Client: The target is a TlpA family protein disulfide reductase from Chitinophaga: MKKYLLYILLCCMFTYMQGFSNTRYAAISGDTLLNTPAPRFTMLDTRGKAVSLTDYKGRILVVCFWSTWCYYCHKDFPMINKVMQRYANDTTVAFLFVDTREKSEQYRDLVQKDLARFKYNFHVVFDEKGKDGNQNMYYNEFGTIGLPTRFIIDGNMNIRQKFIGYDPRLTEEEAAAVFVRSIEAVRK

The starting nanobody, numbered sequentially along its chain: QVQLQESGGGLVQAGGSLRLSCAASGRIDSVALMGWFRQAPGTEREFVAAILWDTGAAYYADSVKGRFTISIDKAKNTVYLQMNSLKPEDTAVYYCAALEELAGGRFQRYWGQGTQVTVSS

A model of the two together, with the target as the first chain:
């Protein structure tokens, strides 16, 4: 009896996931997010400094949502770091990493351990508590539906592009190349 | 569909040079990236170089940086790989690849038939 219910539930969830992964959802999401005002945010970074969207006015801002428990976020980081290095001397492009949806109350310590282990120079800010009491305020305000997710915000503070998930079919070099292409498309 | 045709492979002595060409045809208006992969017997196909179609920005595997140069001729829809200072380790079948951007931020990859490059000592 319980095994039958579990099997039926798994089949229903599998069918439901197939329906949501249809291309029409991806196409609608991608097209409608090309010119949308970014949520105004103020978050504290790892040093306790306040970081606001308006600090980036006139610059392209890449916002990357991640968590310390997110396996595919960590898989994506070498590519993102390669793109950051491409822009290291370009003051018109900035990168901000929003630590969100942490499961542990000690997530600030977990983030410090990750940053020390990666040795990437990521500017990390901590997401705020949402109305449900979980660390997900700007995760929800941006309409994020999974991790990793990154946004490209133009100099007028509009979201121009949204990238959901990690694609293992691209090499790190190819993924970096198409991401640079997307940043440069926003500059135009 | 995107069709890819490689040419320019062959036999060359170590230290020599070759230039590979890849002509693209078909639905090329949405191709974002073109490049080269290579595969030696008993190994996985590995990335060599890529070039952004619209900006000409080039990307290289560490093993070929400084020796190989990728370039594009948009008028001929052709990508070139100039291979200098060739080593026996560069011996492989070289595949042209294209990455077409689809709706919803997805990509479709296309392959050429491959061209053999053999570097003798």
């Amino acid at each position: 009896m319980k095994k039958y219910l579990l099997y039926i539930l798994l089949c229903c969830m599998f069918t439901y996931m197939q329906g949501f992964s249809n291309t029409r959802y991806a196409a609608i999401s991608g097209d409608t997010l090309l010119n949308t005002p970014a949520p105004r945010f103020t978050m504290l970074d790892t040093r306790g400094k306040a970081v606001s969207l308006t600090d980036y006015k006139g610059r392209i801002l890449v916002v990357c949502f991640w968590s310390t428990w997110c396996y595919y976020c960590h898989k994506d980081f070498p590519m993102i770091n390669k793109v950051m290095q491409r822009y290291a001397n370009d003051t018109t492009v900035a990168f901000l990493f929003v630590d969100t949806r942490e499961k542990s109350e000690q997530y600030r310590d977990l983030v410090q351990k990750d940053l020390a282990r990666f040795k990437y120079n990521f500017h990390v800010v901590f997401d705020e508590k949402g109305k449900d009491g979980n660390q997900n305020m700007y995760y929800n305000e941006f309409g994020t539906i999974g991790l990793p997710t990154r946004f490209i915000i133009d100099g007028n503070m509009n979201i121009r592009q949204k990238f959901i998930g990690y694609d293992p079919r691209l090499t790190e070099e190819e993924a970096a190349a198409v991401f640079v292409r997307s940043i440069e498309a926003v500059r135009k | 569909q995107v069709q890819l045709q490689e040419s320019g492979g062959g036999l060359v002595q170590a230290g020599g040079s070759l230039r590979l060409s890849c002509a693209a045809s078909g639905r090329i208006d949405s191709v974002a990236l073109m490049g080269w992969f290579r595969q030696a017997p008993g190994t996985e196909r590995e990335f060599v170089a890529a070039i952004l179609w619209d900006t000409g920005a080039a990307y290289y595997a560490d093993s070929v940086k400084g020796r190989f140069t990728i370039s594009i001729d948009k008028a001929k829809n052709t990508v070139y790989l100039q291979m200098n200072s060739l080593k026996p380790e560069d011996t492989a079948v070289y595949y042209c690849a294209a990455l077409e951007e689809l709706a919803g931020g997805r990509f479709q990859r296309y392959w050429g038939q491959g061209t053999q490059v053999t570097v003798s000592s």

Consultant: The structures are models, so every effect on binding is a prediction rather than a measurement.

Client: What do L52T and Y59K together do to affinity for the target?

Consultant: They sharply reduce predicted affinity relative to the starting design, our reference. In the binder's CDR2, L52 rests against target A177 and R181, and Y59 against A177. The variant has no reliable pose. Smaller threonine and charged lysine may cover that alanine poorly, but their effects can't be separated.

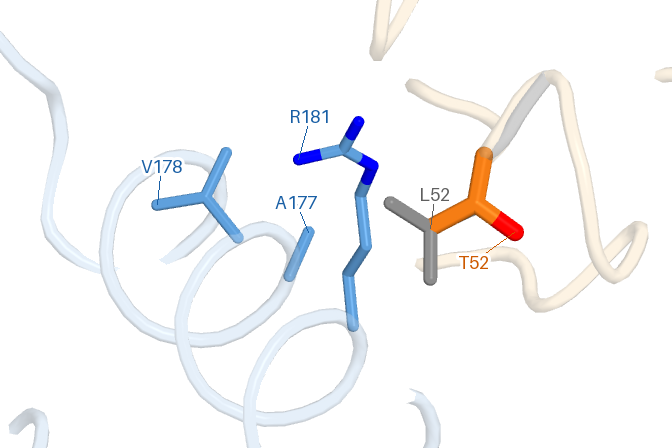
L52T overlaid on the reference pose near target A177, V178 and R181, with the old side chain gray, the new one orange and target residues blue. Dashes in these pictures mark polar contacts in a single prediction; some don't hold up in repeat predictions, and the text doesn't count them.

Client: Does L99Y disrupt the binder's association with the target?

Consultant: Yes, predicted association is severely disrupted. L99 in CDR3 makes a hydrophobic contact with target L170. With tyrosine, no convincing complex emerges, perhaps because the larger ring doesn't fit.

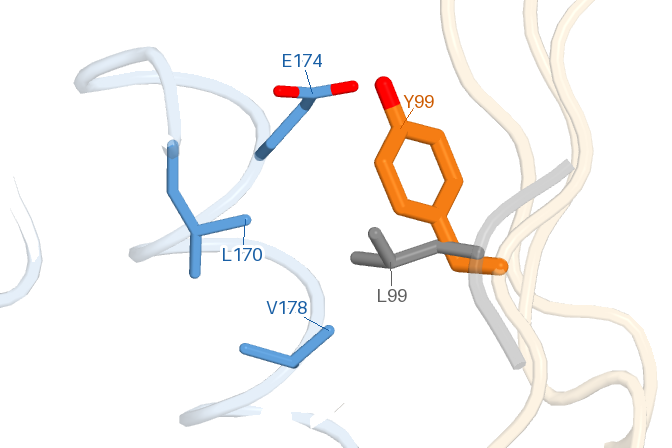
L99Y overlaid on the reference pose near target L170, E174 and V178.

Client: Any binding penalty from E101A with R109M?

Consultant: Yes, a large predicted penalty. In CDR3, E101 forms a salt bridge with target R181, while R109 forms one with target E174 and hydrogen-bonds to the target backbone at R169. Neither replacement can make those bonds, which may explain why the pose becomes uncertain.

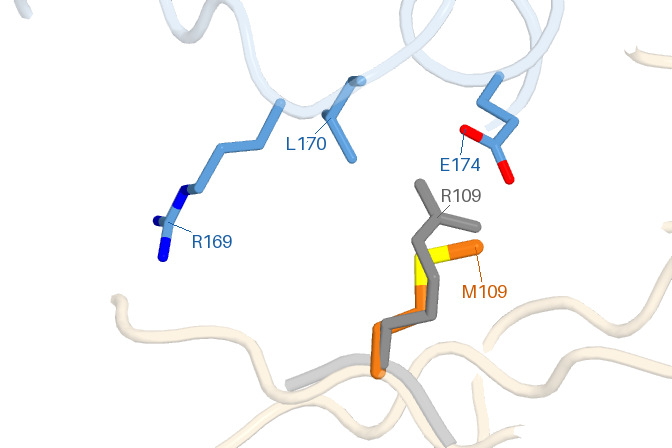
R109M overlaid on the reference pose near target R169, L170 and E174.

Client: Does the variant with L33Y and Y59K show enhanced affinity over the reference?

Consultant: No, predicted affinity is greatly diminished, with no dependable pose. L33 in CDR1 lies against target E174 and A177, and Y59 also touches A177. Both variants containing Y59K fare badly, but each has a second mutation, so the lysine isn't established as the cause.

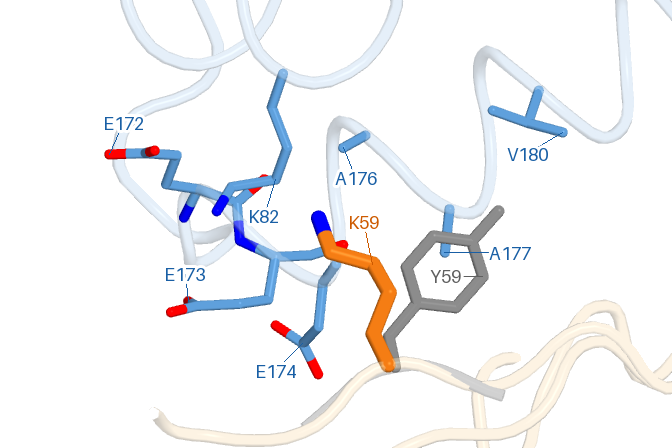
Y59K overlaid on the reference pose near target E173, A176, A177 and V180.

Client: How does the variant with E101Q and G105N fare against the reference?

Consultant: It fares better in the predictions and becomes the reference. Q101 trades the salt bridge to target R181 for a hydrogen bond. Also in CDR3, G105 has no stable contact, whereas N105 reaches a target strand, hydrogen-bonding to Q161 and the K162 backbone and lying against F163. That foothold is a plausible benefit, but the pose also shifts and neither mutation is tested alone.

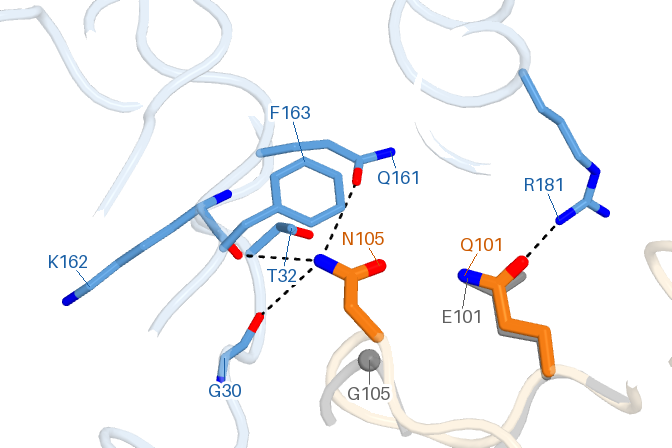
G105N and E101Q with target Q161, K162, F163 and R181.

Client: Would L33V with N105M help or hurt the interaction?

Consultant: Hurt, and badly, according to the model, which finds no trustworthy pose. Valine has less reach than L33 toward target E174 and A177, and methionine lacks the amide N105 uses to bond with the target strand. Either change could be responsible.

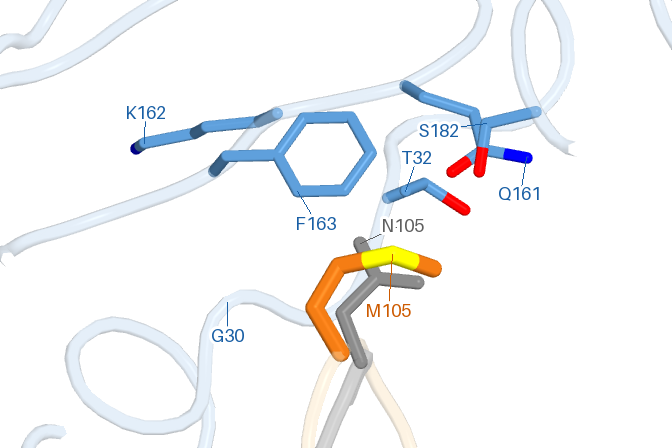
N105M overlaid on the reference pose near target Q161, K162 and F163.

Client: What does F107R do to affinity?

Consultant: It reduces predicted affinity greatly. F107 in CDR3 sits against target V178. Arginine instead touches target L170 and forms a salt bridge with target D167, but brings its positive charge close to target R169. The binder also loses Q101's bond to R181 and N105's contact with F163. The new salt bridge apparently can't offset these costs.

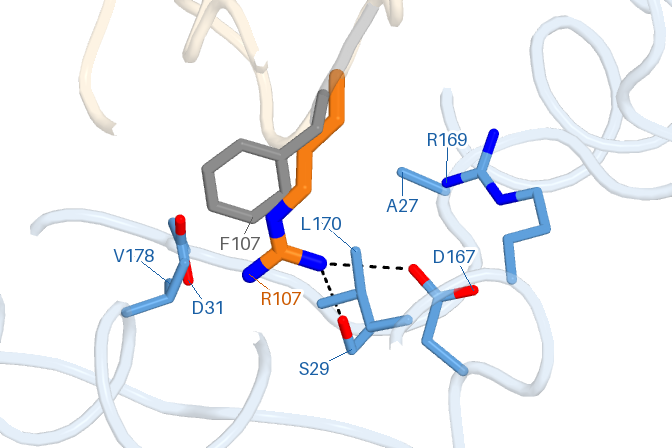
F107R near target D167, R169, L170 and V178, with the old binder overlaid on the new pose.

Client: Does L99Y disrupt association in the current reference?

Consultant: Yes, the predicted disruption is again severe. L99 now touches both target L170 and E174, and tyrosine leaves the placement unresolved. The same result in two backgrounds suggests this spot can't accommodate the ring.

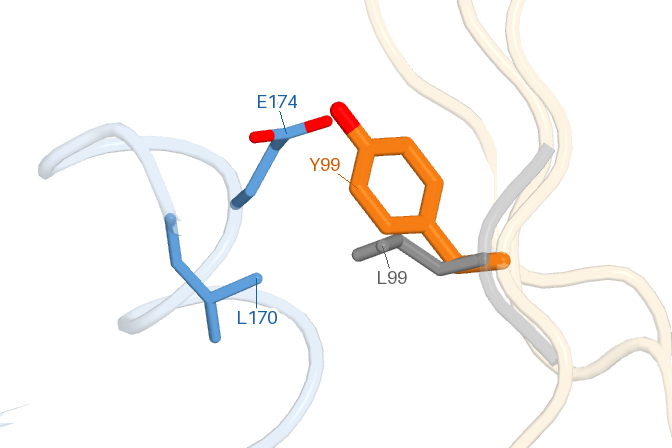
L99Y overlaid on the reference pose near target L170 and E174.

Client: Any penalty from N105L with R106F?

Consultant: Yes, a heavy one is predicted. L105 keeps the contact with target F163 but loses both hydrogen bonds to the strand. R106 in CDR3 only grazes target S29, whereas F106 settles against target A26 and I28, and binder Y59 gains a contact with target A176. The added nonpolar contact doesn't rescue the pair, and which mutation costs more is unclear.

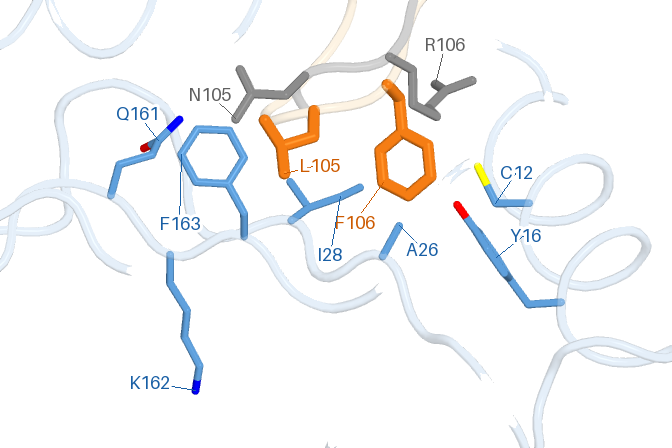
N105L and R106F with target A26, I28, Q161, K162 and F163.

Client: Does the L99I variant show enhanced affinity over the reference?

Consultant: No, predicted affinity is diminished. Isoleucine keeps the contact with target E174 but loses L170. The pose shifts, and binder N105 loses its bond to target Q161 and its contact with F163. Leucine and isoleucine are the same size but branch differently, so shape seems to matter here as well as hydrophobicity.

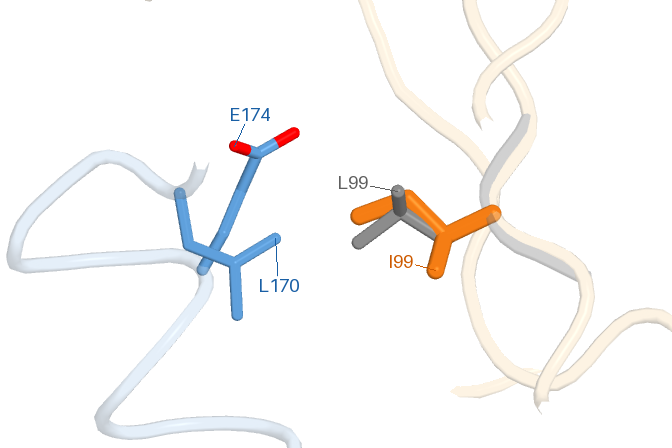
L99I near target L170 and E174, with the old binder overlaid on the new pose.

Client: How does the variant with L33F and L99E compare with the reference?

Consultant: It fares far worse in the model, with no credible pose. Phenylalanine adds bulk where L33 meets target E174 and A177. Glutamate puts a negative charge where L99 meets hydrophobic L170 and acidic E174 on the target. Crowding and repulsion are both possible.

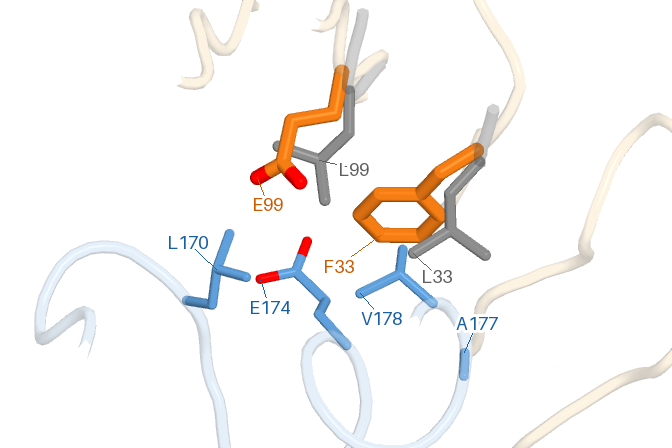
L33F and L99E overlaid on the reference pose near target L170, E174, A177 and V178.

Client: Would A32V help or hurt?

Consultant: It is predicted to help, and this variant becomes the reference. Both alanine and valine at this CDR1 position touch target R181, and binder D54 now packs against that arginine too. Valine's extra methyl groups probably fit more snugly along the nonpolar part of the arginine side chain.

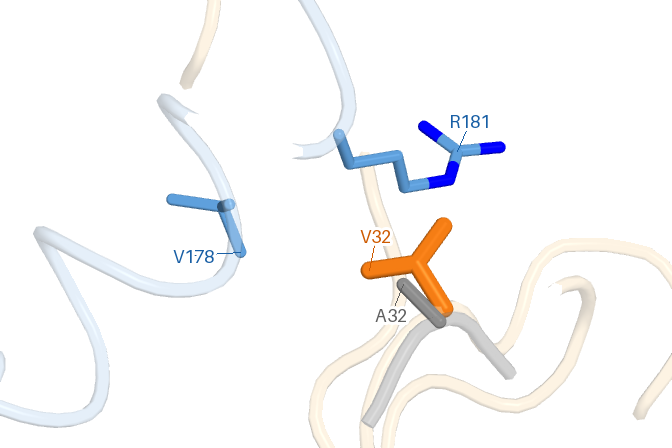
A32V with target V178 and R181.

Client: What do N105H and R109L do to affinity?

Consultant: They reduce it steeply in the prediction, leaving no reliable pose. In this reference, N105 bonds to the target's K162 backbone and touches F163, which histidine may not reproduce. Leucine can't replace R109's bonds to target E174 and the R169 backbone. Both variants that remove R109 fare badly, though neither isolates it.

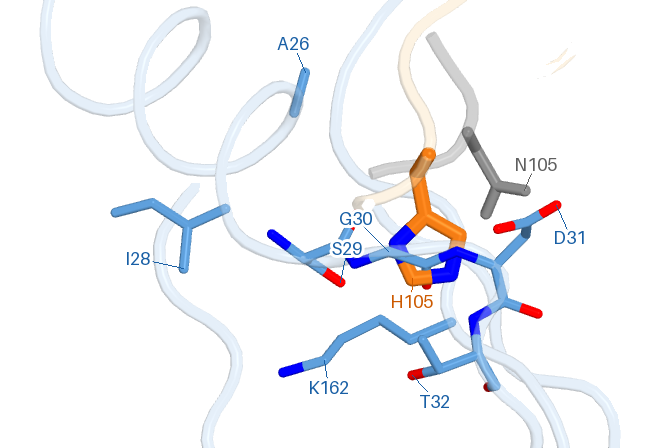
N105H overlaid on the reference pose near target G30, T32 and K162.

Client: Do A57E and F107Y disrupt association?

Consultant: No, predicted association is strongly promoted, and this variant becomes the reference. A57 in CDR2 has no lasting contact, while E57 lies against target R86 and forms a salt bridge with it. Y107 keeps the contacts F107 has here, with target L170 and V178. The new charge pair is the likelier explanation, although the tyrosine may contribute.

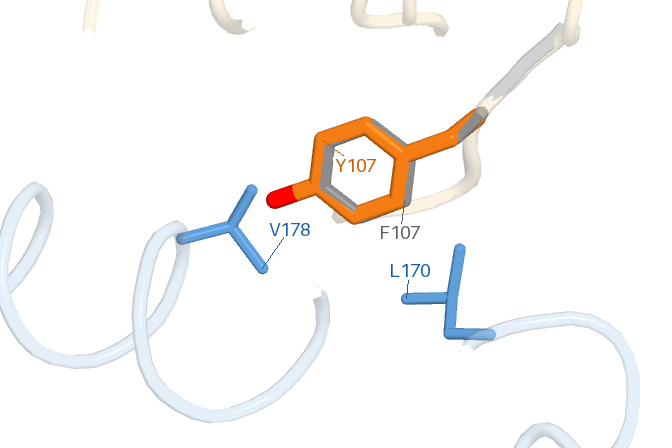
F107Y near target L170 and V178, with the old binder overlaid on the new pose.

Client: Any binding penalty from L52K with Q108E?

Consultant: Yes, a large predicted penalty, and the pose becomes uncertain. L52 rests against target A177 and R181, so lysine would bring a positive charge beside that arginine. Q108 in CDR3 has no stable target contact to lose. That makes L52K the likelier cause, though it isn't tested alone.

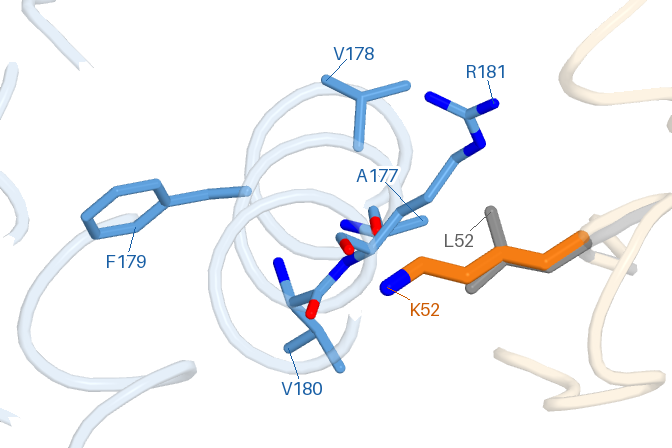
L52K overlaid on the reference pose near target A177, V178, V180 and R181.

Client: Does the E57H variant show enhanced affinity over the reference?

Consultant: No, predicted affinity is greatly diminished. Histidine loses the salt bridge and only brushes target R86. Since Y107 is retained, this isolates position 57 and supports the value of a negative charge facing that arginine.

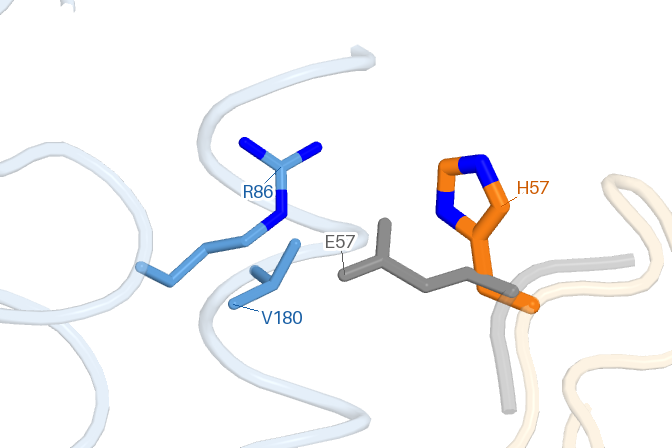
E57H with target R86 and V180.

Client: How does the N105L variant fare against the reference?

Consultant: It fares about equally in the predictions, so the reference keeps N105. Leucine gives up the hydrogen bond to the target's K162 backbone, retains F163 and adds contacts with target G30 and T32. Packing seems to compensate for the lost bond. This casts suspicion on R106F in the earlier pairing, though that background differs.

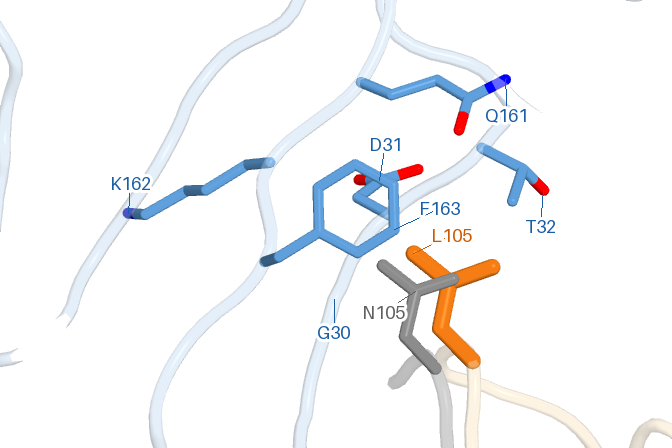
N105L with target G30, T32, K162 and F163.

Client: Which design is best overall?

Consultant: The one carrying A32V, A57E, E101Q, G105N and F107Y, predicted to bind far better than the start, with a confidently modelled interface: QVQLQESGGGLVQAGGSLRLSCAASGRIDSVVLMGWFRQAPGTEREFVAAILWDTGEAYYADSVKGRFTISIDKAKNTVYLQMNSLKPEDTAVYYCAALEQLAGNRYQRYWGQGTQVTVSS

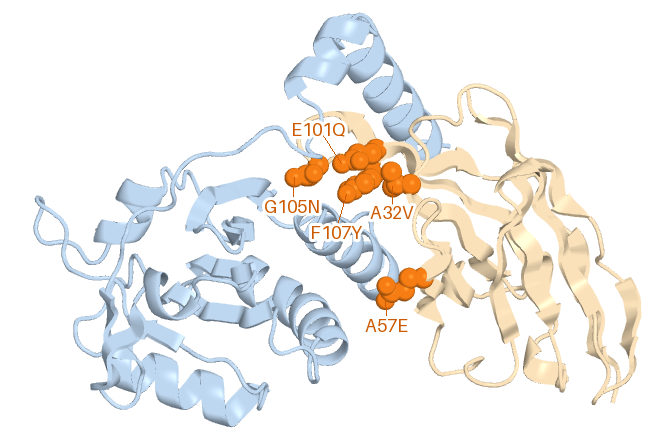
The final complex, with the target pale blue, the binder pale orange and side chains that differ from the start as orange spheres.

Client: What does this target want from a binder?

Consultant: The predictions favor close-fitting hydrophobic side chains along the target's L170 to R181 stretch. On the binder, that means leucine at 99 against L170, an aromatic ring at 107 against L170 and V178, and valine at 32 against R181. L33, L52 and Y59 cover target A177 and are changed only in double mutants, all unfavorable. Framework F37 and F47, never varied, lie against target T171 and E174.

Around that core, the models favor matched polar partners: binder E57 with target R86, D54 and Q101 with target R181, and R109 with target E174 and the R169 backbone. Position 105 appears to benefit from reaching target F163, with asparagine or, in the final background, leucine.

They disfavor tyrosine or isoleucine at 99, arginine at 107 and histidine at 57. New contacts alone don't ensure a predicted gain, especially when established ones are lost.